# Side-chain swaps in a minibinder against a Bacteroidota DNA-binding protein

The target is a DNA-binding protein from Bacteroidota.

Target sequence: MSNVLIDSDIILDYFLDRKPFSDDSSKVLALCEIGKLKGFVTGIAIANIYYLLRKEHSPKSILQGIKDLLNFLDVIIVNKEVILQSIDSEFSDFEDALQNFSAENHGSINVIVTRNTKDYKKSKLSVLTPTMFLKTL

Starting binder sequence: SEELREIEARVERRFEEMVASGASHEDLVRYGKEVFDNNEFSLGLLEVIARFLSDNPFYRRFAKKQ

Predicted complex (target, then binder):
């Protein structure tokens, strides 16, 4: 069973039904839901999802959506070590660095699933879009 | 392969029957797990499963009305 970090854009595509991306995002999350894939998110990603959805949705509905999502996804802690690695890194986007080093430091995560693989070129992990990830199975 | 297409059709029919009889989302998830436990993985089978699991409170939860 693969252990994957799921980037916030994958979850947003799913929650917002952003075509054409939501088709393959839904397949990745279905694998997590049925227990064939172990999916992880960071607390940073959860906060970003909340903040983005607040533009058009109530806190209560967003928090319930996140709670339901966590029935089948686990959360990685973003600690001081990850933050310091991210500050010192050559990632162009600080948040992407936080995502990457959380996944790298976890020790059991093999893949980052994201639409923006070029943002993770410096990662030591396999970085795949949902479409590319599904082709590896 | 023709064998895989037959499996996919049988699974699709079963999901349709479950939806028509009012199965809960949890029942659909349980069936999806059983399908993967009893069959070799295929993207076609995953597509069927994901389609039926996508009609749920998690998928499109915050999508704009159409």
């Amino acid at each position: 069973m693969s252990n994957v970090l799921i980037d916030s854009d994958i979850i947003l595509d799913y929650f917002l039904d952003r075509k054409p991306f939501s088709d393959d995002s839904s397949k990745v999350l279905a694998l997590c839901e049925i227990g064939k894939l172990k999916g992880f998110v960071t607390g940073i990603a959860i906060a970003n999802i909340y903040y983005l959805l607040r533009k058009e949705h109530s806190p209560k509905s967003i928090l319930q959506g996140i709670k339901d999502l966590l029935n089948f996804l686990d959360v990685i802690i973003v600690n001081k070590e990850v933050i310091l690695q991210s500050i010192d890194s050559e990632f162009s986007d600080f948040e992407d660095a936080l995502q990457n080093f959380s996944a790298e430091n976890h020790g059991s995560i093999n893949v980052i699933v994201t639409r923006n693989t070029k943002d993770y070129k410096k990662s030591k992990l396999s970085v795949l879009t949902p479409t590319m990830f599904l082709k590896t199975l | 392969s023709e064998e895989l297409r037959e499996i996919e059709a049988r699974v699709e029919r079963r999901f349709e029957e479950m939806v028509a009889s009012g199965a809960s989302h949890e029942d659909l998830v349980r069936y999806g797990k059983e399908v993967f436990d009893n069959n070799e993985f295929s993207l076609g089978l995953l597509e069927v499963i994901a389609r039926f699991l996508s009609d749920n409170p998690f998928y499109r939860r915050f999508a704009k009305k159409q």

Every structure and every effect on binding described here comes from computation rather than experiment.

## Variant 1: F41->L

The binder's F41, in a loop, rests against target L137. The predicted affinity for F41->L is compromised. Leucine still reaches L137, so the larger aromatic ring may simply cover that hydrophobic spot better. The starting design remains the baseline.

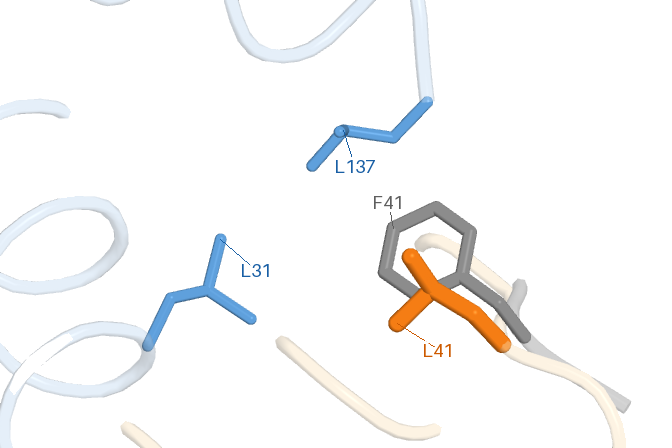
F41->L beside target L31 and L137, with the old side chain gray, the new one orange and target residues blue. Dashes in these pictures mark polar contacts in a single prediction; the text follows the consensus of the predictions, so the two can differ.

## Variant 2: H25->D, E47->W and A63->P

Binder H25 in helix 2 hydrogen-bonds to target E33, and E47 in helix 3 touches target K27. Loop residue A63 shares a backbone hydrogen bond with target F15 and touches L16.

With these swaps, the binder is expected to bind far less avidly. No reliable bound arrangement emerges. Aspartate could repel E33, tryptophan could crowd K27, and proline lacks a backbone NH to donate, but the blame cannot be assigned to any one swap.

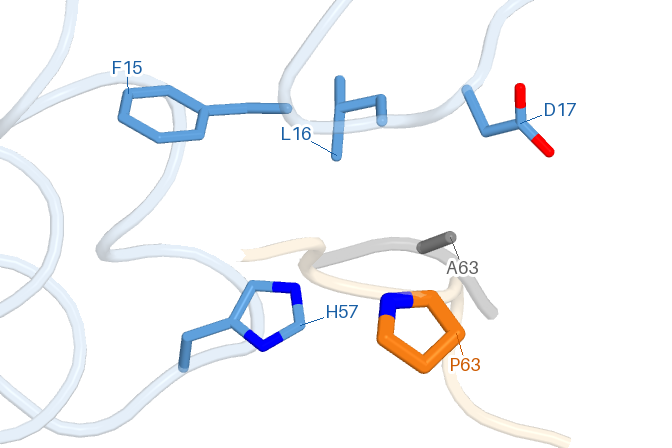
A63->P with target F15, L16, D17 and H57.

## Variant 3: F62->Y

The binder's loop residue F62 nestles among target F15, L53, H57, S61 and I62. Per the model, F62->Y probably does not alter affinity. Tyrosine keeps these neighbors and hydrogen-bonds to the backbone of target S61 and G65, while a backbone bond to H57 disappears. The shared ring seems to be what counts, and F62 stays.

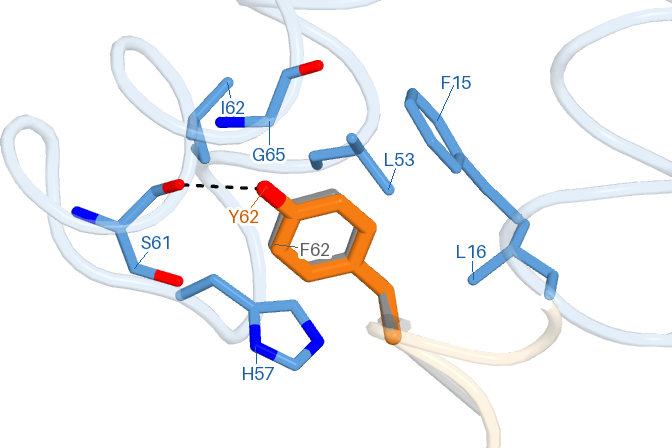
F62->Y among target F15, L53, H57, S61, I62 and G65.

## Variant 4: A50->S

Binder A50, in helix 3, lies against target K27. A50->S makes for an essentially unchanged binder in the prediction. Serine retains that contact and adds a hydrogen bond to target S26, which may only repay the cost of taking its hydroxyl out of water. The baseline keeps alanine.

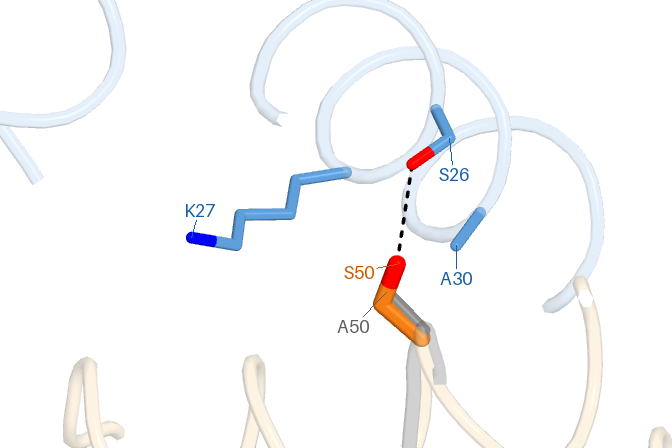
A50->S near target S26, K27 and A30.

## Variant 5: N56->D

N56, in a binder loop, only grazes target Y14. The N56->D variant is predicted to bind far less strongly. It has no dependable placement on the target, so contacts cannot explain the loss. One possibility is repulsion from acidic target residues such as E33 and D68.

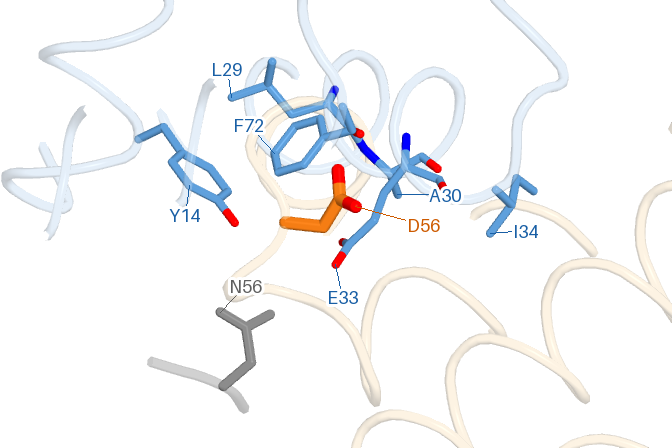
N56->D overlaid on the earlier design's pose, near target Y14, E33, I34 and F72.

## Variant 6: N56->A

The same binder asparagine, with its faint contact to target Y14, now becomes alanine. Computed affinity for N56->A is about unaltered. Alanine makes no lasting contact, suggesting that the amide is dispensable and that aspartate's problem is its charge. The baseline stands.

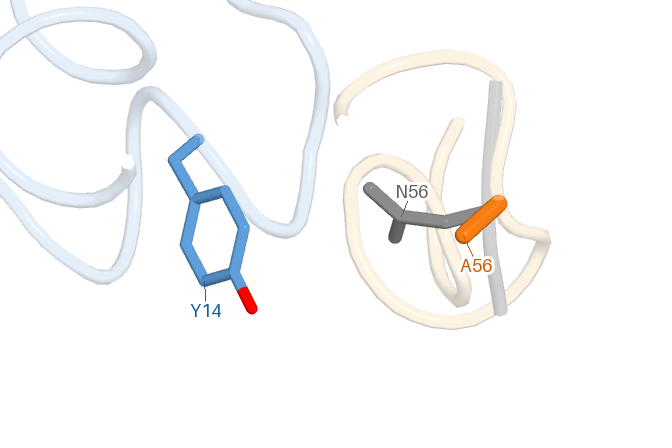
N56->A beside target Y14.

## Variant 7: F58->S

Binder F58, in helix 4, leans on target Y14, D68 and F72. With F58->S, the model suggests, the binder may well bind more avidly. Serine gives up that packing and makes a backbone hydrogen bond to Y14. Perhaps removing the bulky ring lets this helix settle more comfortably. F58->S joins the baseline.

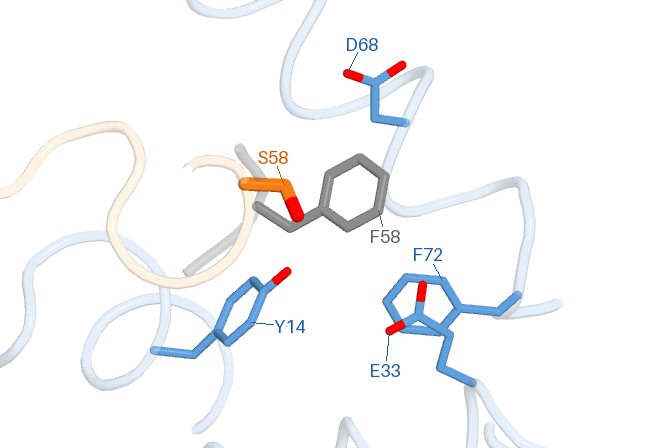
F58->S with target Y14, E33, D68 and F72.

## Variant 8: F36->L, N56->R and K65->Q

Binder F36, in helix 2, touches target I34 and K36, while the binder's loop residues N56 and K65 have no stable partners. Together, these swaps make for a worse predicted binder and are dropped.

Leucine keeps both contacts, and neither R56 nor Q65 engages the target. Elsewhere, binder L53 meets target A30, binder Y59 moves its hydrogen bond from target E33 to D17, and binder K64 loses its salt bridge to target E56. The lost bonds may matter, but this variant cannot separate the swaps.

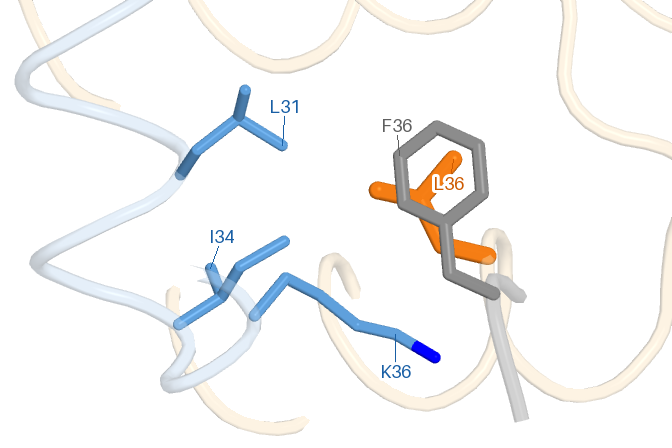
F36->L with target L31, I34 and K36.

## Variant 9: E47->D

In the current baseline, binder E47 forms a salt bridge with target K27. The E47->D variant probably binds more strongly, according to the model. Aspartate keeps the bridge and also packs against K27, while binder Y59 gains contact with target E33. Being one methylene shorter, aspartate may hold the same charge pair with less flexibility to lose. E47->D is carried forward.

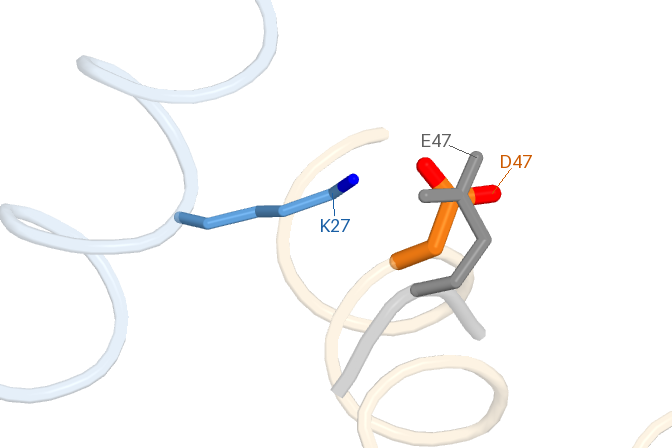
E47->D beside target K27.

## Variant 10: F36->L

Binder F36, now touching only target I34, is swapped alone. Modelled affinity for F36->L is compromised, and the baseline is kept. Leucine touches target I34 and K36, but among several distant shifts, binder R60 loses its salt bridge to target D17 and its hydrogen bond to S26. In this background, the ring may help set the angle of the whole binder.

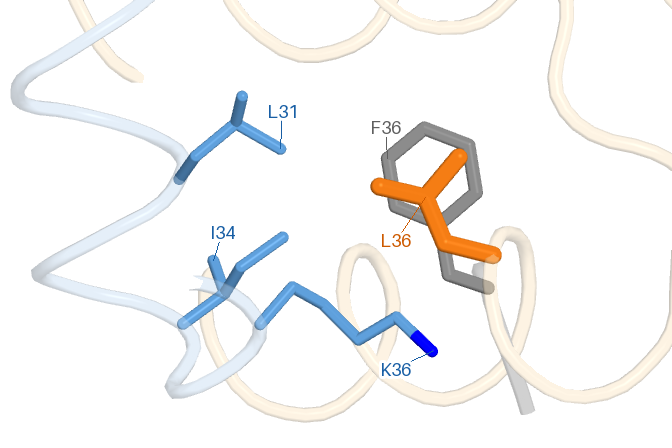
F36->L near target L31, I34 and K36.

## Variant 11: A63->I

Binder A63 holds target F15 through a hydrogen bond between their backbones. With A63->I, the binder is expected to bind much as before. Isoleucine lies against target F15, L16 and D17, but the backbone bond goes, as does binder Y59's packing against target E33. Gains and losses plausibly cancel, and A63 stays.

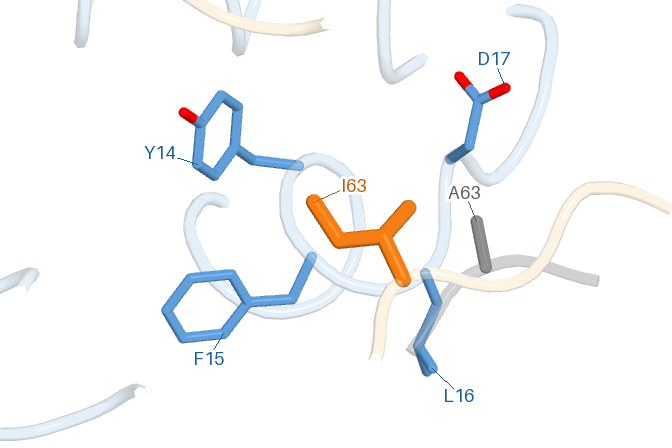
A63->I with target Y14, F15, L16 and D17.

## Variant 12: L53->V

The binder's L53, in helix 3, lightly brushes target Y14, A30, E33 and I34. Per the model, L53->V probably lowers affinity sharply. Valine sits against A30 and E33, binder F36 gains contacts, and binder R60 loses its bond to target S26. These changes hardly explain so large a drop. Valine branches close to the backbone and may suit the helix poorly.

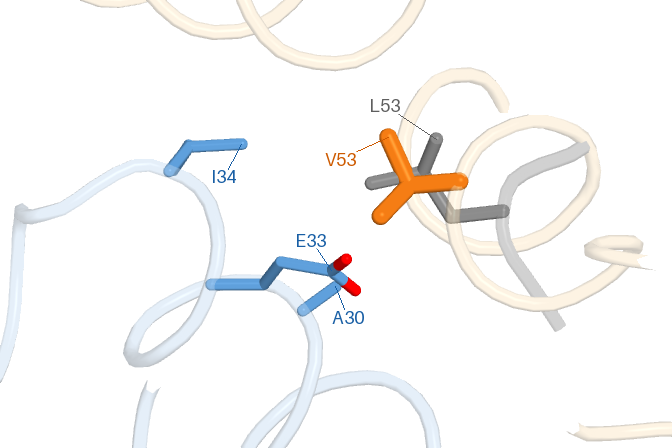
L53->V near target A30, E33 and I34.

## Variant 13: A50->D

Binder A50 now rests against both target S26 and K27. A50->D makes for a worse binder in the calculation. Aspartate hydrogen-bonds to S26 and pairs with K27, yet binder D37 loses its salt bridge to target K36, and binder R60 its bond to S26. Unlike the small, neutral serine, aspartate may compete too hard for partners that binder D47 and R60 already use.

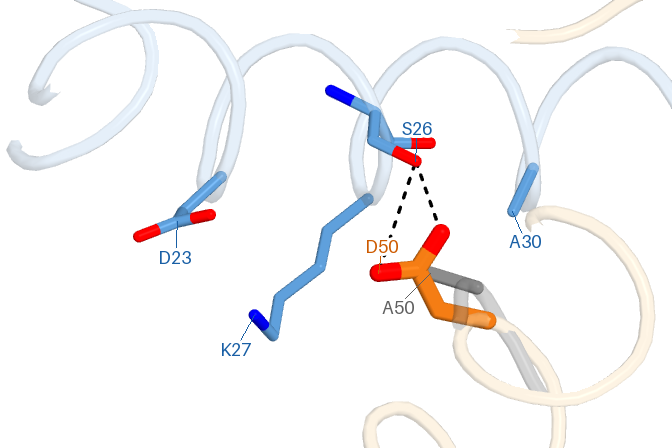
A50->D with target D23, S26, K27 and A30.

## Variant 14: F36->Q

Binder F36, lying against target I34, is exchanged for a polar amide. The F36->Q variant is predicted to bind less strongly. Glutamine reaches target I34 and K36, and binder F62 gains a backbone bond to target F15, but binder R60 again lets go of target S26. As with leucine alone, losing the ring may shift how the binder sits.

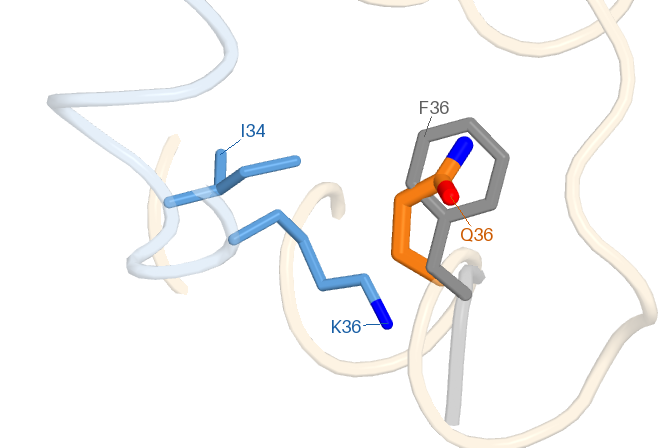
F36->Q beside target I34 and K36.

## Variant 15: F36->L, D55->K and N56->R

Binder F36 touches target I34, whereas the binder's D55, in helix 3, and N56 make no persistent contact. Predicted affinity for this combination is greatly improved, and all three swaps enter the baseline.

L36 keeps the I34 contact, K55 has no steady partner, and R56 lies against target D68 in a salt bridge. Binder S54 and Y59 also gain contacts with target Y14 and L69, respectively. The new bridge is a tempting explanation, but variant 8 also carries L36 and R56 and does not form it. Reversing the charge at position 55 may help the loop approach D68, though the two variants also differ at positions 47 and 65. The credit belongs to the combination.

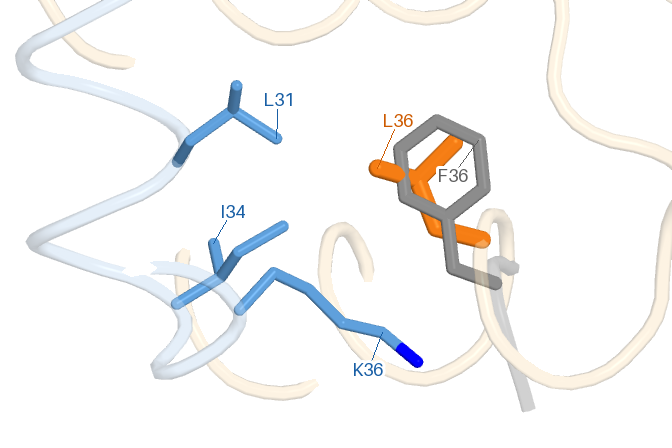
F36->L alongside target L31, I34 and K36.

## Variant 16: Y59->R

Binder Y59, in helix 4, contacts target Y14, E33, D68 and L69 and hydrogen-bonds to E33. Per the model, Y59->R probably lowers affinity. Arginine forms a salt bridge with E33 and hydrogen bonds with Y14 and D68, but no longer packs against Y14 or L69. Binder R56 also loses its packing against D68, and binder K64 its bridge to target E56. The added charge pair apparently cannot replace the ring, so Y59 stays.

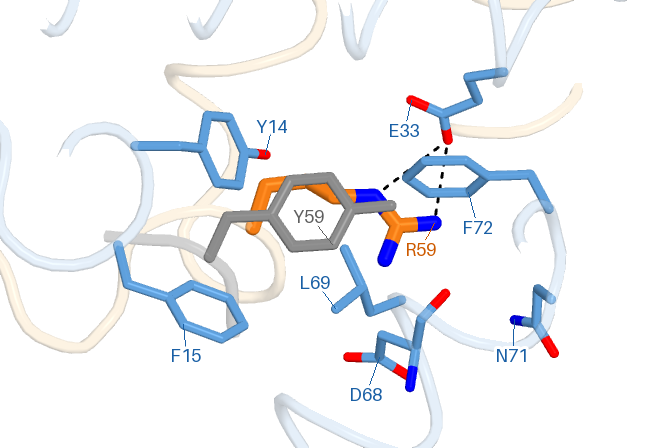
Y59->R among target Y14, E33, D68 and L69.

## What this target wants from a binder

The best design is variant 15, which carries F36->L, E47->D, D55->K, N56->R and F58->S. It is predicted to bind far better than the start, with a confidently modelled interface.

Final binder sequence: SEELREIEARVERRFEEMVASGASHEDLVRYGKEVLDNNEFSLGLLDVIARFLSKRPSYRRFAKKQ

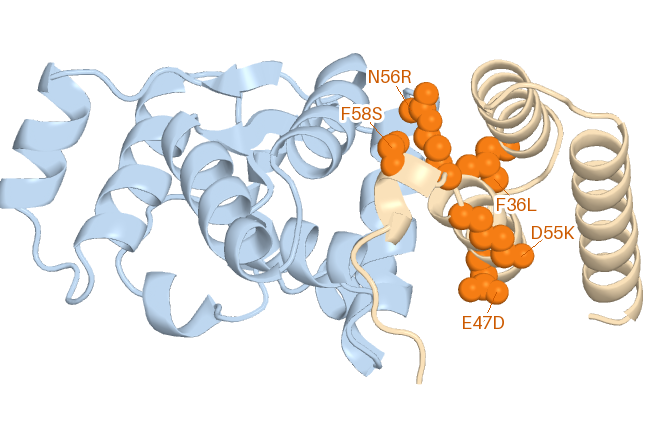
The final complex, with the target pale blue, the binder pale orange and side chains that differ from the start as orange spheres.

The predictions favor aromatic rings at three binder positions: 41 against target L137, 59 against target Y14 and L69, and 62 beside target F15 and I62, where phenylalanine and tyrosine both serve. Binder V29, L43 and L46 add hydrophobic contacts, though none is varied here. Position 36 covers target I34 and prefers phenylalanine among single swaps, with leucine succeeding only alongside K55 and R56.

Around this packing, the predictions favor complementary charges. Binder D37 and D47 meet target K36 and K27, with the shorter acid preferred at 47, while binder R56, R60 and K64 meet target D68, D17 and E56. Small, neutral side chains suit binder positions 50 and 58.

The predictions argue against aspartate at 50 or 56, valine at 53, glutamine at 36, leucine at 41, arginine at 59, and the combination of D25, W47 and P63. They also suggest judging any new salt bridge by the contacts it costs elsewhere.